# Fitting an antibody to a charged, partly oily patch of HalOD1

How can a binder cover a surface where oily side chains lie among acids and arginines? It must exclude water from the former without leaving the latter short of polar partners. The target here is a HalOD1 output domain-containing protein from Halobacteria, and the binder is an antibody Fv.

Target sequence: MSETASDAVRTDYHGTRPSEAVVLAVADARDTDPLDLEPLNNVIDPDALDRLFQSAGEESTVGELSFTMEGCEVVVHGDGDIVVTPPVTADEGGGPVAVRED

Starting design: VH: QVQLQESGAEVMKPGASVKISCKATGYSITDDDIEWVKQRPGHGLEWIGEIVPGLGIPYYNEKFKGKATFTADTSSNTAYMQLSSLTSEDSAVYYCARSNDVNDYWGQGTTLTVSS VL: DIELTQSPATLSVTPGDSVSLSCRASQSVNNNLHWYQQKSHESPRLLIKYASTLQSGIPSRFSGSGSGTDFTLSINSVETEDFGMYFCQQTGGVDVTFGGGTKLEIK

Structure prediction before any mutation:
Amino acid sequence: MSETASDAVRTDYHGTRPSEAVVLAVADARDTDPLDLEPLNNVIDPDALDRLFQSAGEESTVGELSFTMEGCEVVVHGDGDIVVTPPVTADEGGGPVAVRED
Amino acid sequence: QVQLQESGAEVMKPGASVKISCKATGYSITDDDIEWVKQRPGHGLEWIGEIVPGLGIPYYNEKFKGKATFTADTSSNTAYMQLSSLTSEDSAVYYCARSNDVNDYWGQGTTLTVSS
Amino acid sequence: DIELTQSPATLSVTPGDSVSLSCRASQSVNNNLHWYQQKSHESPRLLIKYASTLQSGIPSRFSGSGSGTDFTLSINSVETEDFGMYFCQQTGGVDVTFGGGTKLEIK
Repeated sequence: MSETASDAVRTDYHGTRPSEAVVLAVADARDTDPLDLEPLNNVIDPDALDRLFQSAGEESTVGELSFTMEGCEVVVHGDGDIVVTPPVTADEGGGPVAVRED
Repeated sequence: QVQLQESGAEVMKPGASVKISCKATGYSITDDDIEWVKQRPGHGLEWIGEIVPGLGIPYYNEKFKGKATFTADTSSNTAYMQLSSLTSEDSAVYYCARSNDVNDYWGQGTTLTVSS
Repeated sequence: DIELTQSPATLSVTPGDSVSLSCRASQSVNNNLHWYQQKSHESPRLLIKYASTLQSGIPSRFSGSGSGTDFTLSINSVETEDFGMYFCQQTGGVDVTFGGGTKLEIK
């Protein structure tokens, strides 16, 4: 829960397309090459994403948009921020790793 | 020394699909976008769209959504455009071009002829 | 889409003449207007970027001017190698568009 918040990747899309910023942030959150991710256009239309958050004159027509990519929760904010939260290590409960006999 | 080399001319039947390649030499395709442009006699130049090869993100002109599909293979330094459900309206010369805000380098063009 | 209207469609000149080619945009593109030359059986070649910036390797007899909606490509003292098609391109809108072209031909 708070571990998820501390692992989140936070960036913005000022100076670039929101679609590009999303892919880079997800790759960062998964610690992998952007080209090893599932294609963004399997999840959301990159042109539609960019048009939604780069509307001329009015940056706040949409407060935020969220979707899942690579198991990460992606939130794109109308103010320019992007937050990518990787999947929580579910119910392994952080099991007592100190007891591994390796 | 930058060069974009496209695949050779194609003659196809209606309903088929074709994949045109654009191999870059002299730079890495991850450094700049690759754009695709269609040229038909009497119709001038039409922008089909572009791909960001380093991120694998395609952007399409609305007219070509569902017709064109862009991919890239960075290990071979090659971009691809697939055209599906070919009709005679797809007969044209197709260019790839490097985009660093402007199209400073162009491939030699691939002639596609769709005839029954 | 932003439409680009080029005029004239054909311009017939004698080598040594100076000429101007027009490109008009249906709405402002600021300076996001670029010029290309295409000779017969060749790929387009970038001449002018951002309305007025000469691309490296292009002869200085080519120049560009204008902003907003009205743009001009000028060729001072046309040479025989200059005959061919000329296209303007805008990159200021959502989708890139090209003008219909001007054919520069020998009189």

All structures and binding effects described here are computed, and none is measured. Numbering runs sequentially along each chain, rather than by an antibody convention. Each variant is compared with the parent sequence, the best design up to that point.

## CDR-H2 against the target's helices

Problem. Heavy-chain Y59 lies against target R17, P46 and D47 and hydrogen-bonds to S19. Does Y to T at position 59 weaken or strengthen the predicted grip?

Solution. It weakens it greatly, and no reliable complex emerges. Threonine keeps a hydroxyl but probably lacks the reach and broad face of the ring.

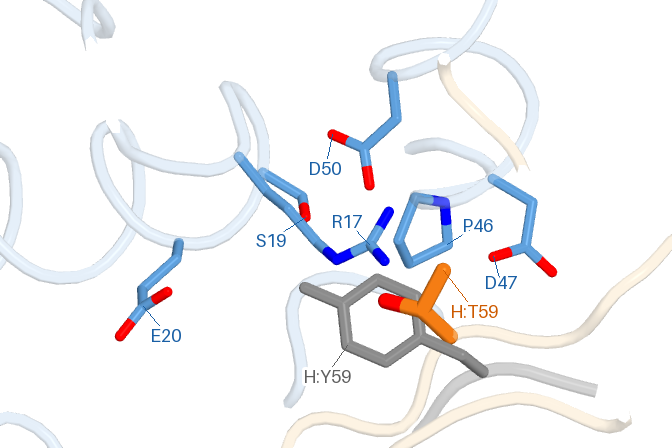
Heavy-chain Y to T at position 59 near target R17, S19, P46 and D47, with the old side chain gray, the new one orange and target residues blue. These views use one predicted model apiece and draw its polar contacts as dashes; a bond that most other predictions lack is treated as absent in the text.

Problem. Heavy-chain L55 nestles among target E20, V23, L24 and P34. How does predicted binding shift, if at all, with L to I at position 55?

Solution. It shifts far downward, with no trustworthy placement on the target. Isoleucine is just as large and oily but branches nearer the backbone, so shape seems to matter here.

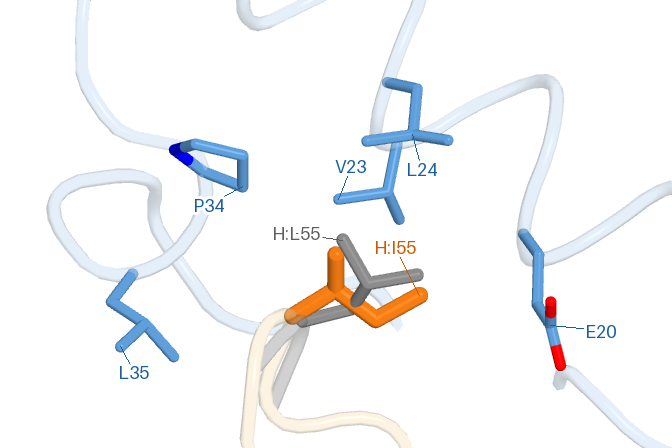
Heavy-chain L to I at position 55, with target E20, V23, L24, P34 and L35.

## CDR-L3 and the surroundings of target R17

Problem. Light-chain D95 forms a salt bridge with target R51. Would D to H at position 95 improve on the parent sequence?

Solution. Yes, a predicted improvement, and it is carried forward. H95 gives up the salt bridge but rests against target D47 and hydrogen-bonds to it. Histidine may suit a spot between an acid and a base better than another acid does.

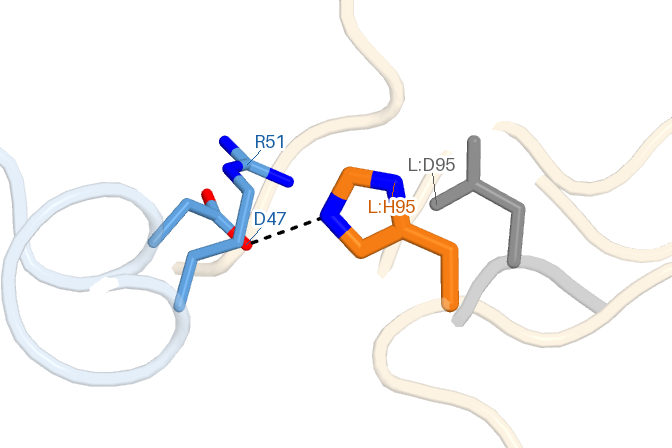
Light-chain D to H at position 95, with target D47 and R51.

Problem. Heavy-chain V52 grazes target R17 and E20. Would V to A at position 52 hurt the grip?

Solution. Yes, predicted binding weakens. A52 only brushes E20. Such faint contacts hardly explain the loss; valine may help support the loop.

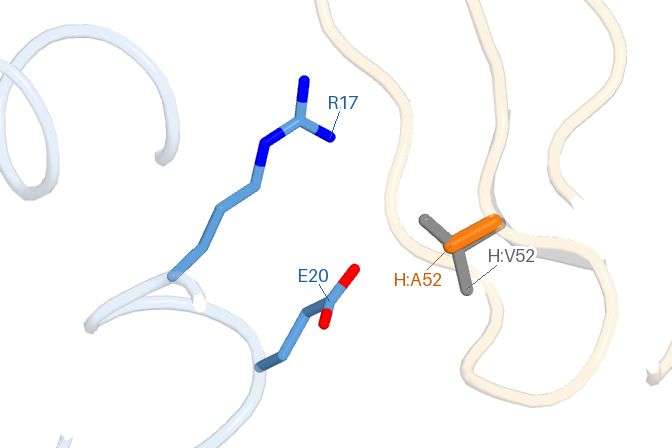
Heavy-chain V to A at position 52, with target R17 and E20.

Problem. Heavy-chain Y59 touches target R17, P46 and D47, and both packs against and hydrogen-bonds to S19. How does V stack up against the parent sequence, in the mutation Y to V at position 59?

Solution. It falls far behind in predicted binding, with no dependable pose. Like threonine, valine is probably too short to span these residues.

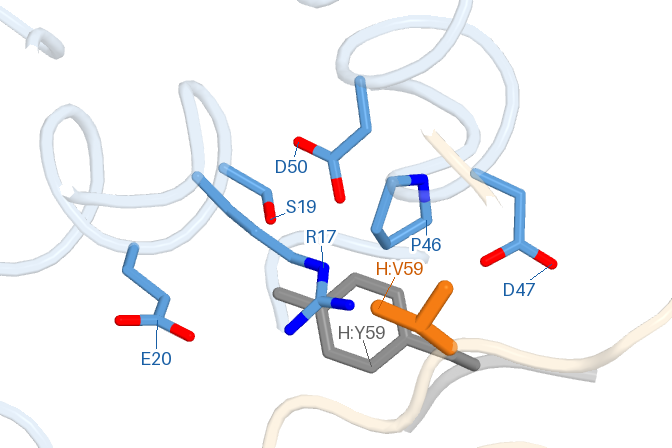
Heavy-chain Y to V at position 59, with target R17, S19, P46 and D47.

Problem. Heavy-chain D33 makes a salt bridge with target R17. Does D to L at position 33 loosen or tighten the modelled grip?

Solution. It loosens it sharply, leaving the binding mode uncertain. An oily side chain may crowd the arginine while offering it no polar partner.

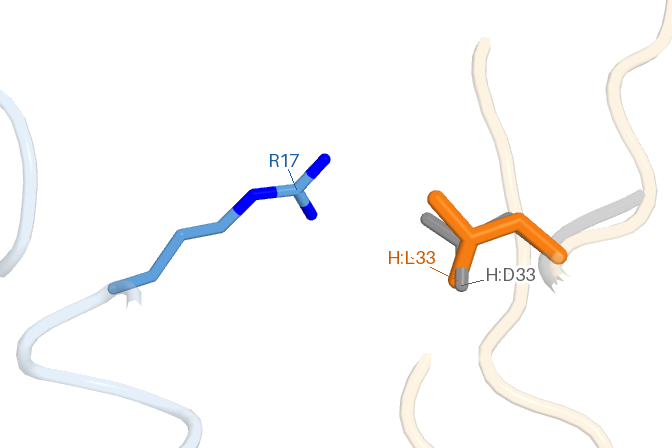
Heavy-chain D to L at position 33, laid onto the earlier design's pose beside target R17.

## Around target L35, D47 and R17

Problem. Heavy-chain G56 scarcely reaches target L35. Which way, if any, does predicted binding move with G to M at position 56?

Solution. It moves far upward, and the mutation joins the parent sequence. M56 packs against L35, plausibly covering oily surface that glycine leaves open. Heavy-chain K65 also gains a salt bridge with target D47, which may contribute.

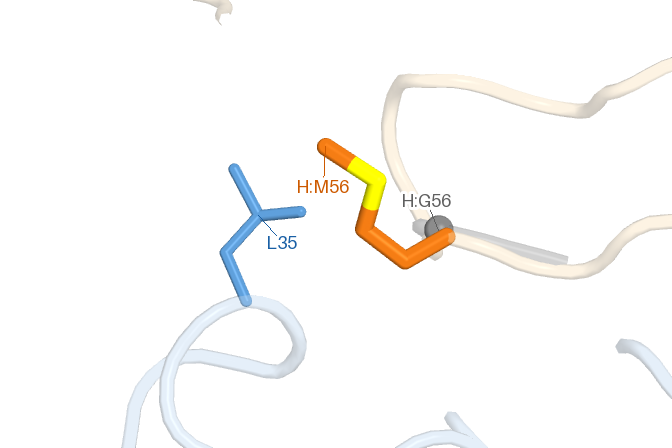
Heavy-chain G to M at position 56, with target L35.

Problem. Light-chain H95 now hydrogen-bonds to target D47 and R51. Would H to S at position 95 be an improvement?

Solution. No, a large predicted setback. S95 holds no lasting contact with the target. Serine can form hydrogen bonds but is presumably too short to make these.

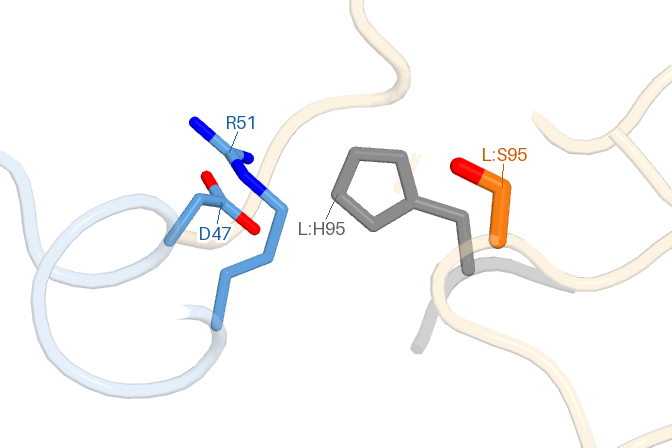
Light-chain H to S at position 95, with target D47 and R51.

Problem. Heavy-chain Y59 still spans target R17, P46 and D47 and hydrogen-bonds to S19. Would Y to W at position 59 hurt the grip?

Solution. Yes, predicted binding weakens greatly. W59 packs against R17, E20, P46 and D47 and hydrogen-bonds to D50, while heavy-chain I57 gains contact with S19. The hydrogen bond to S19, however, is gone. Together with threonine and valine, this suggests a need for tyrosine's particular size and hydroxyl placement.

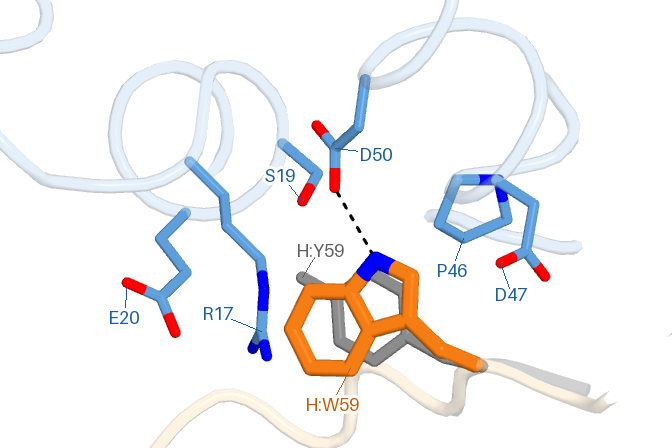
Heavy-chain Y to W at position 59, with target R17, S19, E20, P46, D47 and D50.

Problem. Heavy-chain D33 pairs with target R17 but also sits near the like-charged E20. How does D to N at position 33 compare with the parent sequence?

Solution. Roughly level in predicted binding, so D33 stays. N33 only grazes R17. Relief from repulsion by E20 may offset the lost salt bridge. Given the leucine result, a small polar side chain seems to matter more than charge.

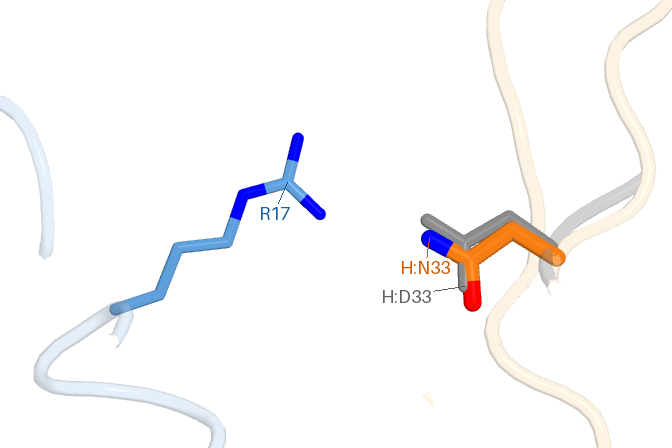
Heavy-chain D to N at position 33, with target R17.

Problem. Light-chain V94 lightly touches target R51 and Q54. Does I there, from V to I at position 94, weaken or strengthen the predicted grip?

Solution. Neither; it is essentially unchanged, and V94 stays. I94 skims D50, R51 and Q54, so the added carbon probably buries little along this polar edge.

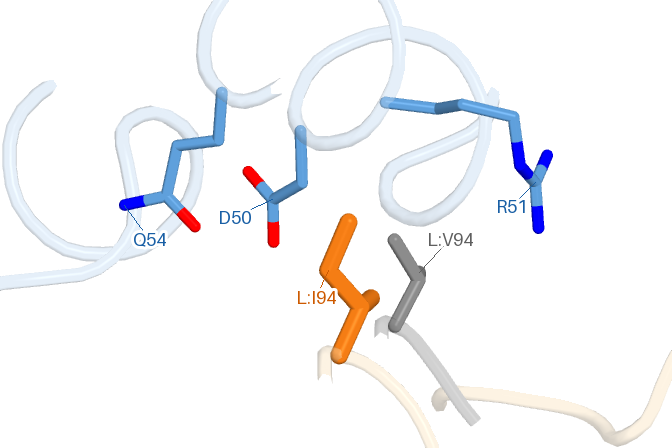
Light-chain V to I at position 94, with target D50, R51 and Q54.

## The middle of CDR-H2

Problem. Heavy-chain I57 sits against target E20, V23 and P46. How does predicted binding respond to I to D at position 57?

Solution. It drops steeply, and no convincing complex forms. Aspartate would put a negative charge beside E20 and against oily surface, both likely to be costly.

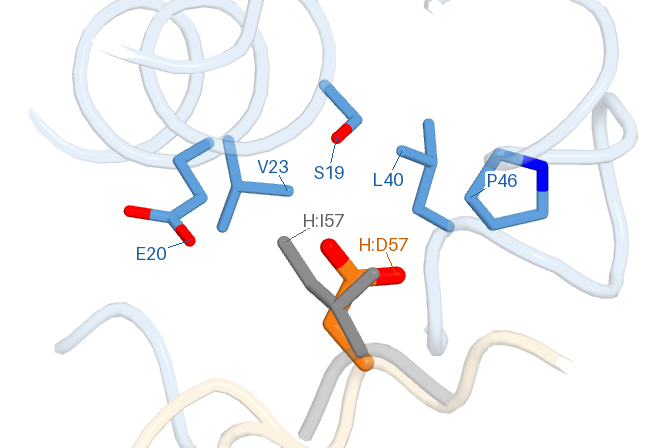
Heavy-chain I to D at position 57, laid onto the earlier design's pose near target E20, V23, L40 and P46.

Problem. Heavy-chain I57 has the same target partners, E20, V23 and P46. Would I to M at position 57 improve on the parent sequence?

Solution. No, a large predicted setback, again without a reliable pose. Oiliness alone appears insufficient; isoleucine's compact, branched shape may fit where a long, flexible chain does not.

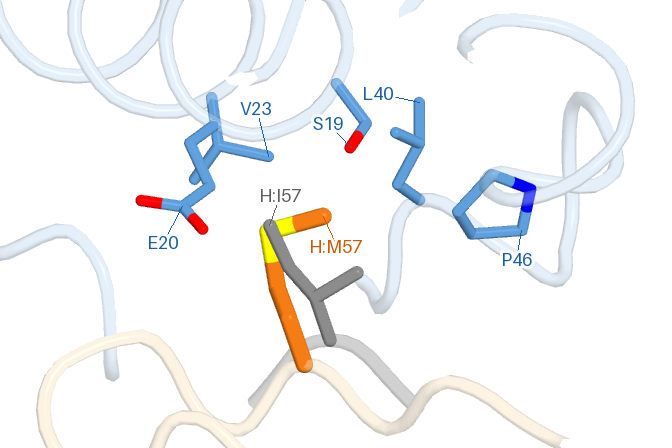
Heavy-chain I to M at position 57, with target E20, V23, L40 and P46.

Problem. Heavy-chain P58 rests against target N41. Would P to M at position 58 hurt the grip?

Solution. No, predicted binding improves, and the mutation is kept. M58 still packs against N41 and adds a hydrogen bond to it through its backbone. Proline has no backbone NH, so the gain may owe more to removing proline than to adding methionine.

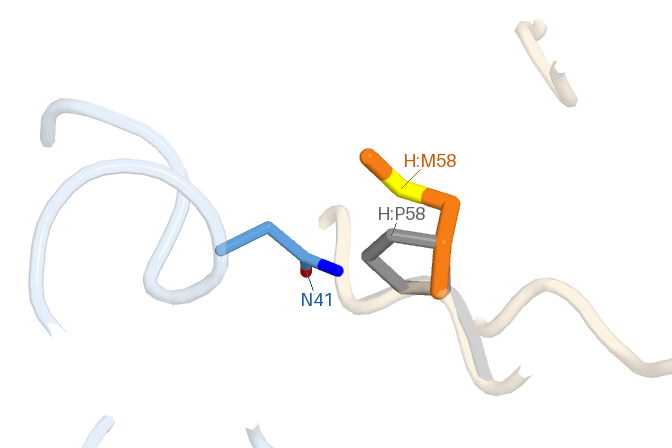
Heavy-chain P to M at position 58, with target N41.

Problem. Heavy-chain M56 covers target L35 and P39. How does M to Q at position 56 stack up against the parent sequence?

Solution. Roughly level in predicted binding, so M56 stays. Q56 retains that packing and hydrogen-bonds to the backbone of target L35 and L37. These bonds may just repay the cost of taking its amide out of water.

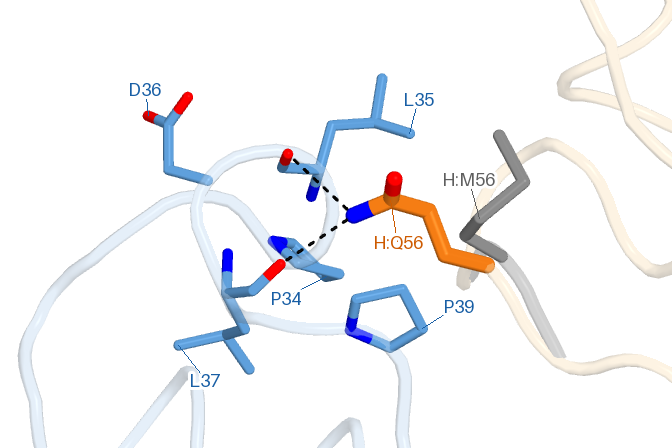
Heavy-chain M to Q at position 56, with target P34, L35, D36, L37 and P39.

## What this target wants

The best design carries light-chain D to H at position 95, heavy-chain G to M at position 56 and heavy-chain P to M at position 58. Its modelled interface is confident, and its predicted binding is far better than the starting design's.

Final design: VH: QVQLQESGAEVMKPGASVKISCKATGYSITDDDIEWVKQRPGHGLEWIGEIVPGLMIMYYNEKFKGKATFTADTSSNTAYMQLSSLTSEDSAVYYCARSNDVNDYWGQGTTLTVSS VL: DIELTQSPATLSVTPGDSVSLSCRASQSVNNNLHWYQQKSHESPRLLIKYASTLQSGIPSRFSGSGSGTDFTLSINSVETEDFGMYFCQQTGGVHVTFGGGTKLEIK

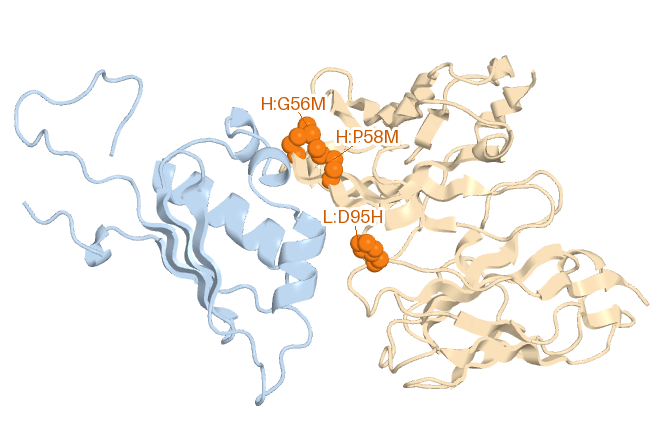
The final complex, with the target pale blue, the binder pale orange and side chains that differ from the start as orange spheres.

The predictions favor a closely fitted CDR-H2. Heavy-chain L55 and I57 cover the patch around target V23, and Y59 reaches S19, P46 and D47; none tolerates the replacements tried. Heavy-chain position 56 prefers a long side chain, methionine or glutamine, over target L35, and position 58 benefits from methionine, whose backbone bonds to N41.

Around that core, the predictions favor polar partners: aspartate or asparagine at heavy-chain position 33 near target R17, and histidine at light-chain position 95 against D47. Heavy-chain E50, Y60 and K65 also make polar contacts, though they remain untested. Light-chain position 94 accepts valine or isoleucine.

The changes to avoid, by these predictions, are reshaping heavy-chain L55, I57 or Y59, putting leucine at heavy-chain position 33, and trimming heavy-chain V52 or light-chain H95.